# Designing a nanobody against a PPOX class F420-dependent enzyme

The target, a PPOX class F420-dependent enzyme from Actinomycetes: MVELNALVRARLAAPNFWHLATVNPDGSPQVTPMWVDVEGDHVMFNTSRGRVKEENLRRDPRVSLSCVAPENPYDRVEIRGRVVRFVEGDEAERCMDRLAKKYVGTDRYEWLVPGEQRVMVLVEPTRVRHVVGVEPFRPGILP

The starting nanobody, numbered sequentially rather than by an antibody scheme: DVQLVESGGGLVQPGGSLRLSCAASESISGINILAWYRQGPGEQRELVAVILRSGRSFYADSVKGRFTISRDNAKNMVYLLMSNLRPEDTAVYYCNRGTPLPWGQGTQVTVSS

Co-folded model of the target and the binder:
Amino acid sequence: MVELNALVRARLAAPNFWHLATVNPDGSPQVTPMWVDVEGDHVMFNTSRGRVKEENLRRDPRVSLSCVAPENPYDRVEIRGRVVRFVEGDEAERCMDRLAKKYVGTDRYEWLVPGEQRVMVLVEPTRVRHVVGVEPFRPGILP
Amino acid sequence: DVQLVESGGGLVQPGGSLRLSCAASESISGINILAWYRQGPGEQRELVAVILRSGRSFYADSVKGRFTISRDNAKNMVYLLMSNLRPEDTAVYYCNRGTPLPWGQGTQVTVSS
């Protein structure tokens, strides 16, 4: 397990979009954008039963996550990790409501599909890279 | 272009307290991640604490339980309340964003008997 420092925790806790990579049955990658947060020492996200990423992770727990800062595309965080827990039922639904509050400002997630089962996924980080390659981009500086 | 100006540093005895202030030239209500950093003599600048627009905050292990970051969006201020200060907290303290803008002059905190 690798510890998440305070700035990486803040990047996860703020309403940034992260690209999540999972492994398909044939070994090829799948990458999709996700709402995320940090729970204790874990990266957290929410999905539903039957989604490709959900099925991928139950078969192969390896994940990679990537995020760039909205104000500087050269300020980036990469997290490699493994899924350590799937949570279902009321807790997963409350988790989805918390994510909706963070990302879109509503008290509840308003796009539930009848019969859909939410899954809260907890990821243990195994490698973290935070790279700031250049000064923040400013309007009028580039040619 | 937001300007962030640090103040409130000074000389304090071990075990003492100080509150640092960071005044912003423009509204900070739209800035998600604000942070305090510090740089001690001969050291690299290190992250001390961060606070999100929501008020959620995170701390370096070396200051957990002793320092509290806060923000007042109405006054365009960020604060760092430092308690139980130790000589190793001696540093120039800087306020900045999570993705840093150019650094200001900072404010010196010296913990010495």

All structures and binding effects described here are computed predictions, and none has been measured.

## Where the binder meets the target's helix

With the starting nanobody as the baseline, what happens on changing its phenylalanine 58 to methionine and threonine 99 to leucine? The design underperforms badly in silico. In the baseline, Phe58 in CDR2 lies against target Ala6, Arg9, Ala10, Ala13 and Val38, while Thr99 in CDR3 touches target Glu71 and Asn72 and hydrogen-bonds to Asp75. The variant has no reliably modelled complex, and either change could be responsible.

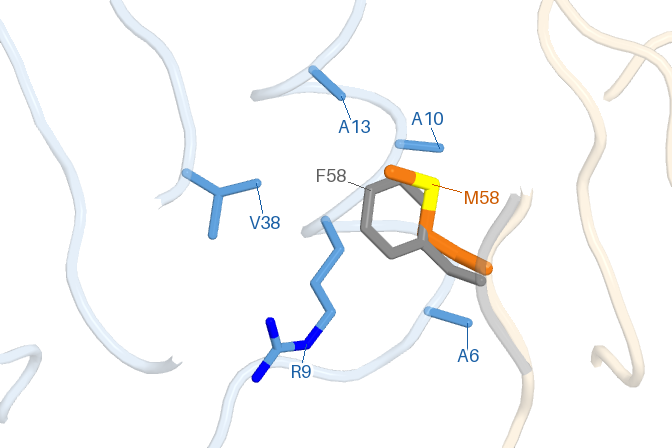
Phenylalanine 58 to methionine beside target Ala6, Arg9, Ala10, Ala13 and Val38, with the old side chain gray, the new one orange and target residues blue. Only one of the repeated predictions is pictured each time, with dashes for its possible hydrogen bonds; only those that persist from model to model count as bonds in the text.

How does the binder fare with asparagine 32 to glycine and phenylalanine 58 to leucine? It ranks far lower. Asn32 in CDR1 only grazes target Ala14 and Pro15, so the broad contact of Phe58 seems the greater loss. A flat ring may cover small alanines better than branched leucine, but the binding mode is uncertain and the glycine could also contribute.

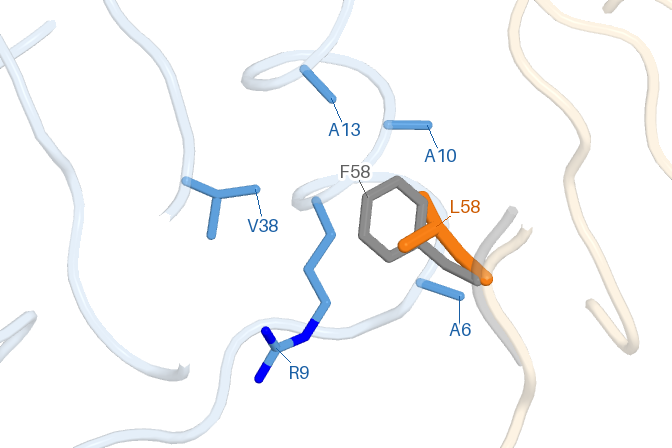
Phenylalanine 58 to leucine, overlaid on the earlier pose, near target Ala6, Arg9, Ala10, Ala13 and Val38.

## CDR3 and the target's acidic loop

What does threonine 99 to tyrosine do alone? This change is predicted to weaken binding. Tyr99 still touches target Glu71, Asn72 and Asp75, but the hydrogen bond to Asp75 is gone. The large ring may suit this polar spot less well than a compact side chain.

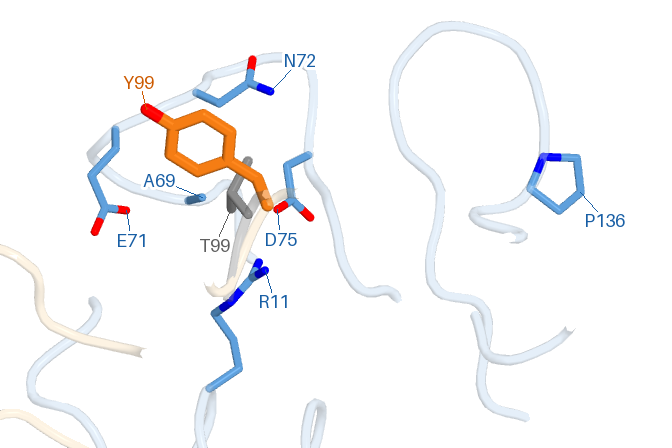
Threonine 99 to tyrosine near target Glu71, Asn72 and Asp75.

And threonine 99 to arginine? The design falls far below the baseline in silico. A positive charge might seem a match for target Glu71 and Asp75, yet no dependable arrangement emerges to replace the threonine's contacts. Length may matter more than charge here.

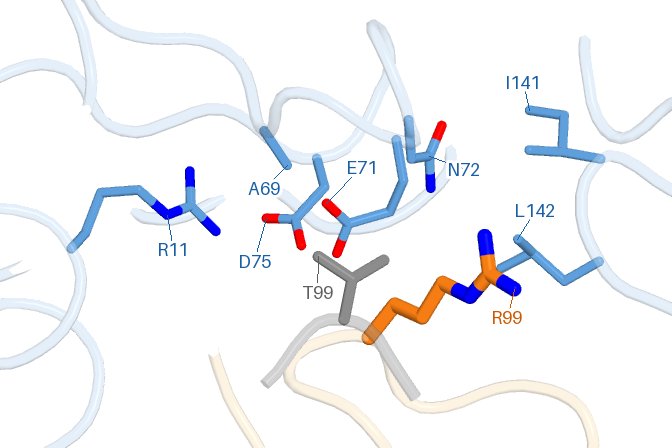
Threonine 99 to arginine near target Arg11, Glu71, Asn72 and Asp75.

What follows from combining isoleucine 33 to leucine, leucine 52 to valine and threonine 99 to tyrosine? The combination ranks lower. Binder positions 33 (CDR1) and 52 (CDR2) keep target Ala10, but both lose Ala14, and 52 also loses Ala13. Tyr99 leaves target Glu71 and Asp75 to lie against Asn72, Glu135 and Pro136, and the salt bridge from binder Arg97 to Glu71 breaks. Since the tyrosine underperforms alone, the other changes need not be at fault.

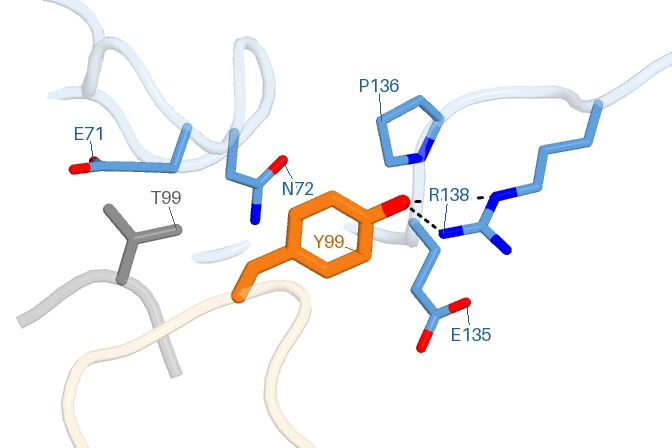
Threonine 99 to tyrosine, with the old binder overlaid on the new pose, near target Glu71, Asn72, Glu135 and Pro136.

## CDR2 and the alanine surface

How do leucine 52 to threonine and glycine 98 to proline perform together? They are predicted to weaken binding sharply. Baseline Leu52 covers target Ala10, Ala13 and Ala14, whereas Gly98 in CDR3 only brushes target Leu7 and Asp75. Threonine would bring a hydroxyl to a nonpolar patch and proline would restrict the loop, but with no trustworthy complex these effects cannot be separated.

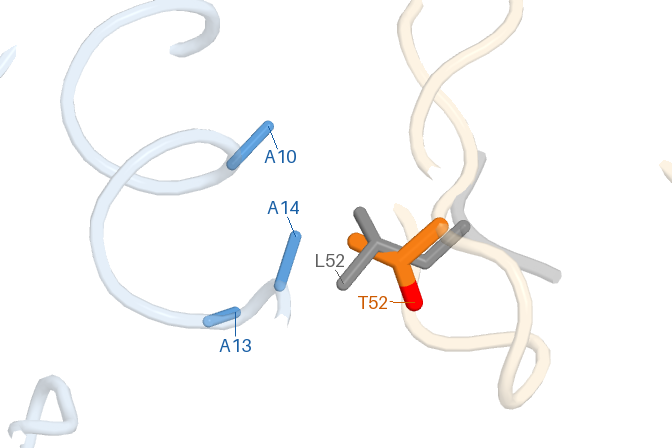
Leucine 52 to threonine beside target Ala10, Ala13 and Ala14.

What about leucine 52 to isoleucine, arginine 97 to asparagine and leucine 101 to glutamate? This design underperforms in silico. Ile52 keeps the same alanine contacts, and position 101 in CDR3 makes no consistent contact before or after. Neutral Asn97, however, gives up the salt bridge to target Glu71, a plausible cost. Binder Pro100 gains target Val132, but Ile33 loses target Ala10, and both Arg56 and Phe58 lose their hold on target Val38.

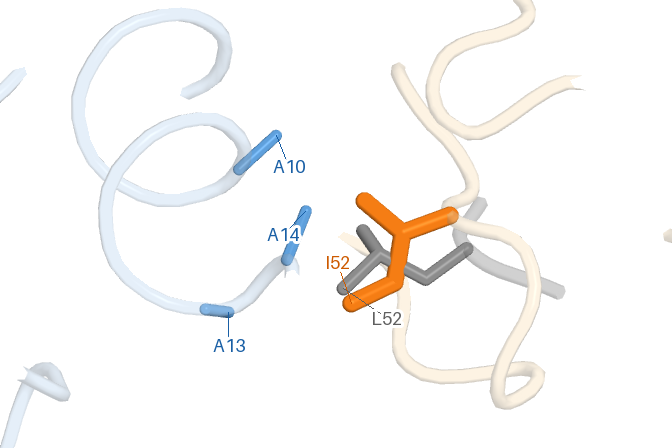
Leucine 52 to isoleucine beside target Ala10, Ala13 and Ala14.

Where do isoleucine 33 to leucine, leucine 52 to valine and serine 57 to alanine place the binder? It ranks higher, and all three changes enter the baseline. The smaller Val52 still covers target Ala10, Ala13 and Ala14, while Leu33 retains only Ala10. Position 57 in CDR2 stays clear of the target, and binder Arg56 loses its hydrogen bond to the target's Val38 backbone. These contacts do not explain the gain, though the result suggests that Tyr99 holds back the earlier design with Leu33 and Val52.

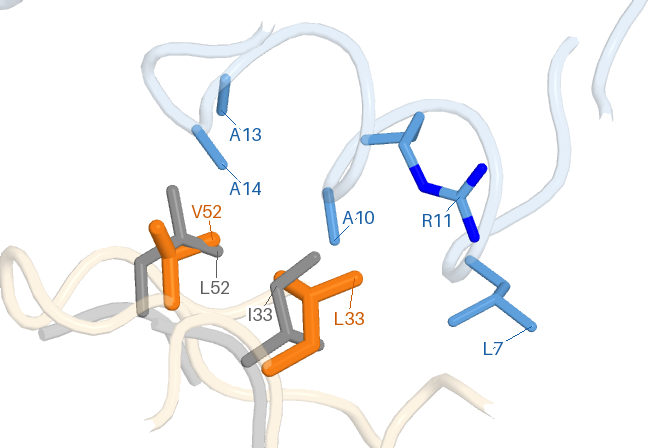
Leucine 52 to valine and isoleucine 33 to leucine near target Leu7, Ala10, Ala13 and Ala14.

What is the effect of valine 50 to isoleucine, phenylalanine 58 to tyrosine and proline 100 to threonine? Predicted binding is much weaker. In the baseline, Val50 in CDR2 rests against target Ala6, Leu7 and Ala10, sharing the helix with Phe58, while Pro100 in CDR3 only skims target Asp75 and Val132. An added methyl and hydroxyl could crowd the helix, but the variant cannot be placed with confidence and no change is isolated.

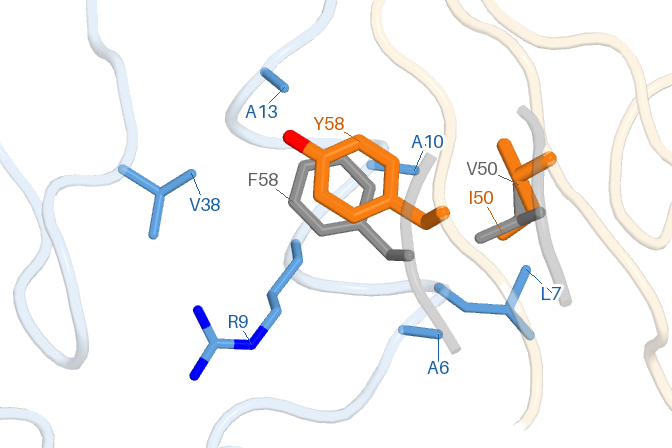
Phenylalanine 58 to tyrosine and valine 50 to isoleucine near target Ala6, Leu7, Arg9, Ala10, Ala13 and Val38.

## CDR3 and the edge of CDR2

How does threonine 99 to tyrosine fare on the present baseline? It again ranks lower. The binder shifts, and Tyr99 meets target Val132 in place of the threonine's contacts with Glu71, Asn72 and Asp75. Binder Val52 loses target Ala14, and the Arg97 salt bridge breaks, suggesting that bulk at 99 can disturb the wider interface.

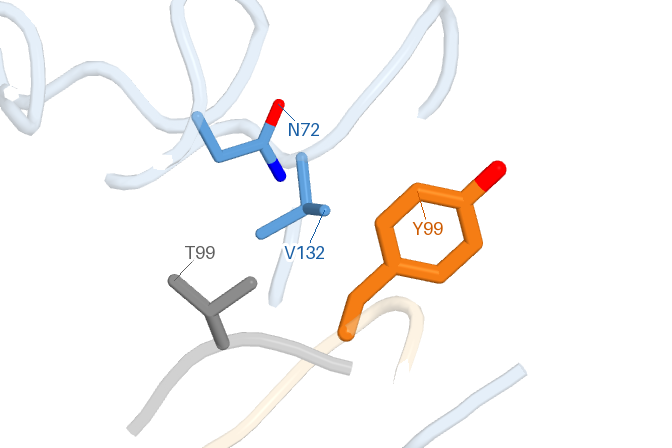
Threonine 99 to tyrosine, with the old binder overlaid on the new pose, near target Asn72 and Val132.

What comes of serine 54 to aspartate with glycine 98 to proline? The pair outperforms the baseline in silico and is carried forward. Pro98 settles against target Leu7, which glycine only grazes, and Asp54 in CDR2 comes just within reach of target Ala13. Binder Asn32 gains target Pro15, Leu33 gains Ala14, and Arg56 hydrogen-bonds to the Ala13 backbone, although Val50 loses Leu7.

Proline may help by adding nonpolar surface and stiffening CDR3, but its share of the gain is unknown. Its acceptance here makes Thr52 the likelier problem in the earlier proline design, though the baselines differ.

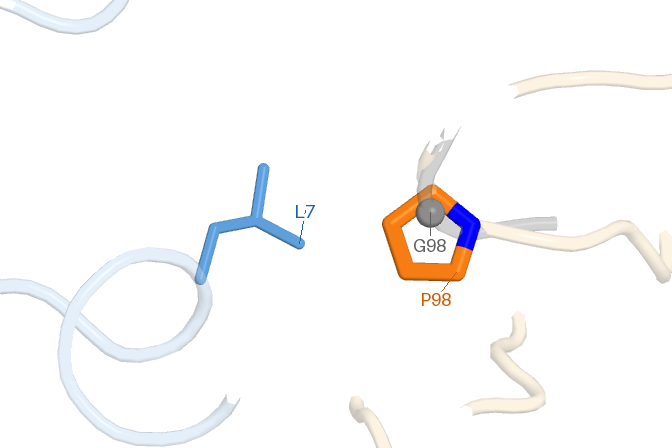
Glycine 98 to proline beside target Leu7.

What happens with aspartate 54 to asparagine and arginine 97 to lysine? The design is predicted to weaken binding. Asp54 and Arg97 have only marginal contact with target Ala13 and Glu71, respectively, in this baseline, and their replacements have none that persists. Binder Phe58 gains target Val38, but the newly acquired contacts of Asn32, Leu33 and Arg56 vanish. The cost may therefore be indirect, and lysine's positive charge does not prevent it.

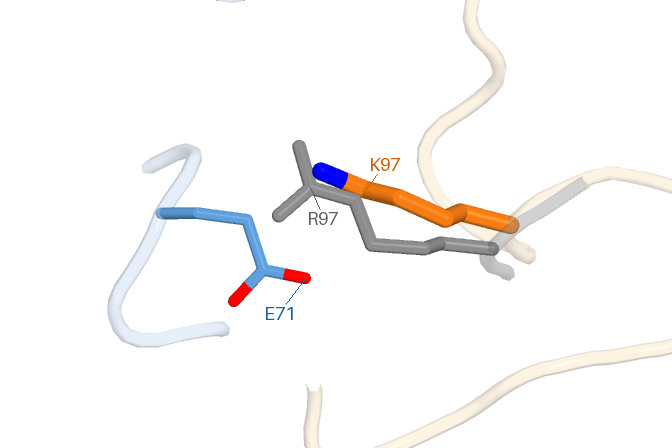
Arginine 97 to lysine near target Glu71.

What does threonine 99 to asparagine do? The design ranks about level with the baseline, which keeps threonine. Asn99 retains target Asn72 but loses Glu71 and the hydrogen bond to Asp75. That bond thus appears dispensable, which points to size as the likelier trouble with tyrosine and arginine.

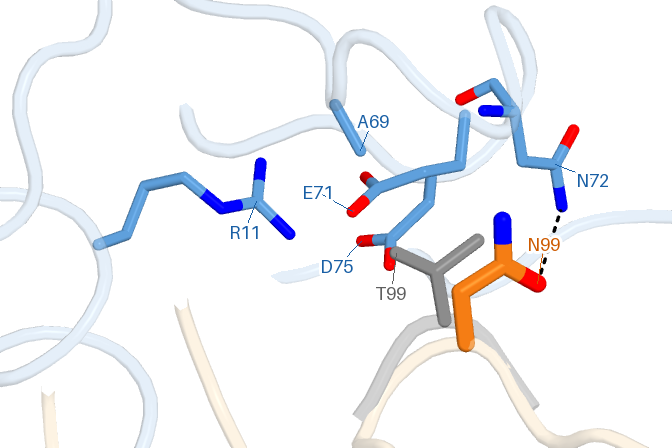
Threonine 99 to asparagine near target Glu71, Asn72 and Asp75.

And proline 100 to valine? This change is predicted to strengthen binding, and it joins the baseline. Pro100 has no lasting contact here, whereas Val100 lies against target Glu71, taking over from binder Thr99. Valine may suit the glutamate's hydrocarbon stem, or removing proline's constraint may let the loop settle better.

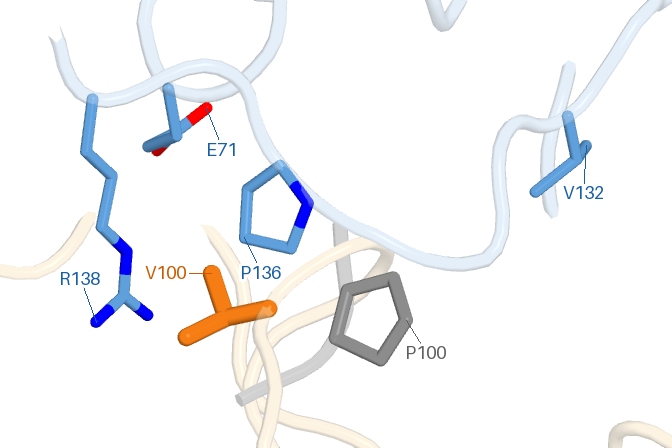
Proline 100 to valine near target Glu71, Val132, Pro136 and Arg138.

## The helix and its surrounding loops

How does the binder respond to asparagine 32 to valine, valine 50 to tyrosine and leucine 101 to glutamate? It ranks far lower. In the baseline, Asn32 touches target Pro15 and Val50 touches Ala6 and Ala10. Leu101 now lies against target Glu135 and Pro136, with its backbone hydrogen-bonded to Arg138. Tyrosine could crowd the helix and glutamate could repel Glu135, but no credible complex forms to distinguish the causes.

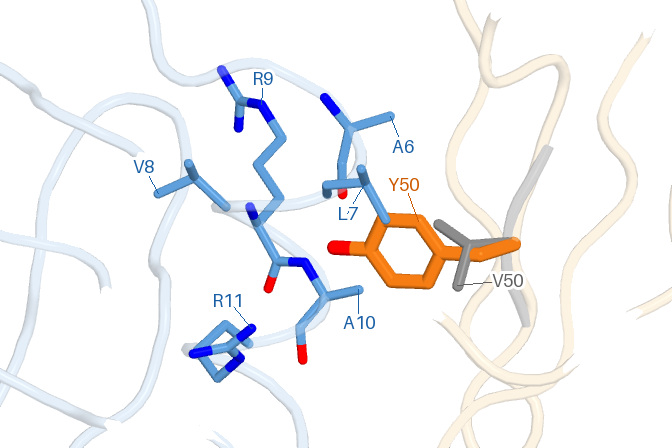
Valine 50 to tyrosine, overlaid on the earlier pose, near target Ala6, Leu7 and Ala10.

What results from arginine 56 to methionine and leucine 101 to threonine? The design underperforms by a wide margin in silico. Arg56 in CDR2, despite nearby target Lys102, forms a salt bridge with target Asp37 and both touches Ala13 and hydrogen-bonds to its backbone. Uncharged Met56 merely brushes Ala13, and the shorter Thr101 loses the leucine's contacts with target Glu135, Pro136 and Arg138. Both losses could matter.

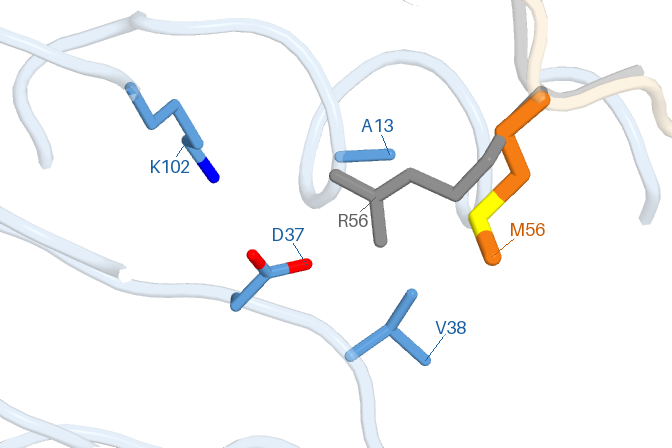
Arginine 56 to methionine near target Ala13, Asp37, Val38 and Lys102.

## The interface as a whole

The best design carries isoleucine 33 to leucine, leucine 52 to valine, serine 54 to aspartate, serine 57 to alanine, glycine 98 to proline and proline 100 to valine. It ranks far above the starting nanobody, and its interface is predicted with confidence.

Its sequence: DVQLVESGGGLVQPGGSLRLSCAASESISGINLLAWYRQGPGEQRELVAVIVRDGRAFYADSVKGRFTISRDNAKNMVYLLMSNLRPEDTAVYYCNRPTVLPWGQGTQVTVSS

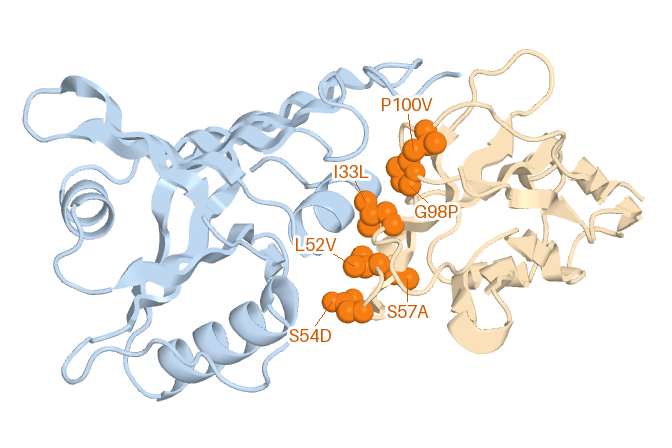
The final complex, with the target pale blue, the binder pale orange and side chains that differ from the start shown as orange spheres.

The predictions favor a nonpolar surface over the target's Ala6, Leu7, Ala10, Ala13 and Ala14, supplied by binder Leu33, framework Leu47, Val50, Val52, Phe58 and Pro98. Around it, they favor binder Arg56 paired with target Asp37 and Arg97 with Glu71. Further along CDR3, they favor a compact polar residue at 99, valine at 100 beside target Glu71, and leucine at 101 against Glu135 and Pro136.

The clearest thing to avoid is a large side chain at binder position 99. Designs that replace Phe58 or either arginine, enlarge Val50, or make 52 or 101 polar also rank lower, but those changes always come with others, so each is a caution rather than an established rule.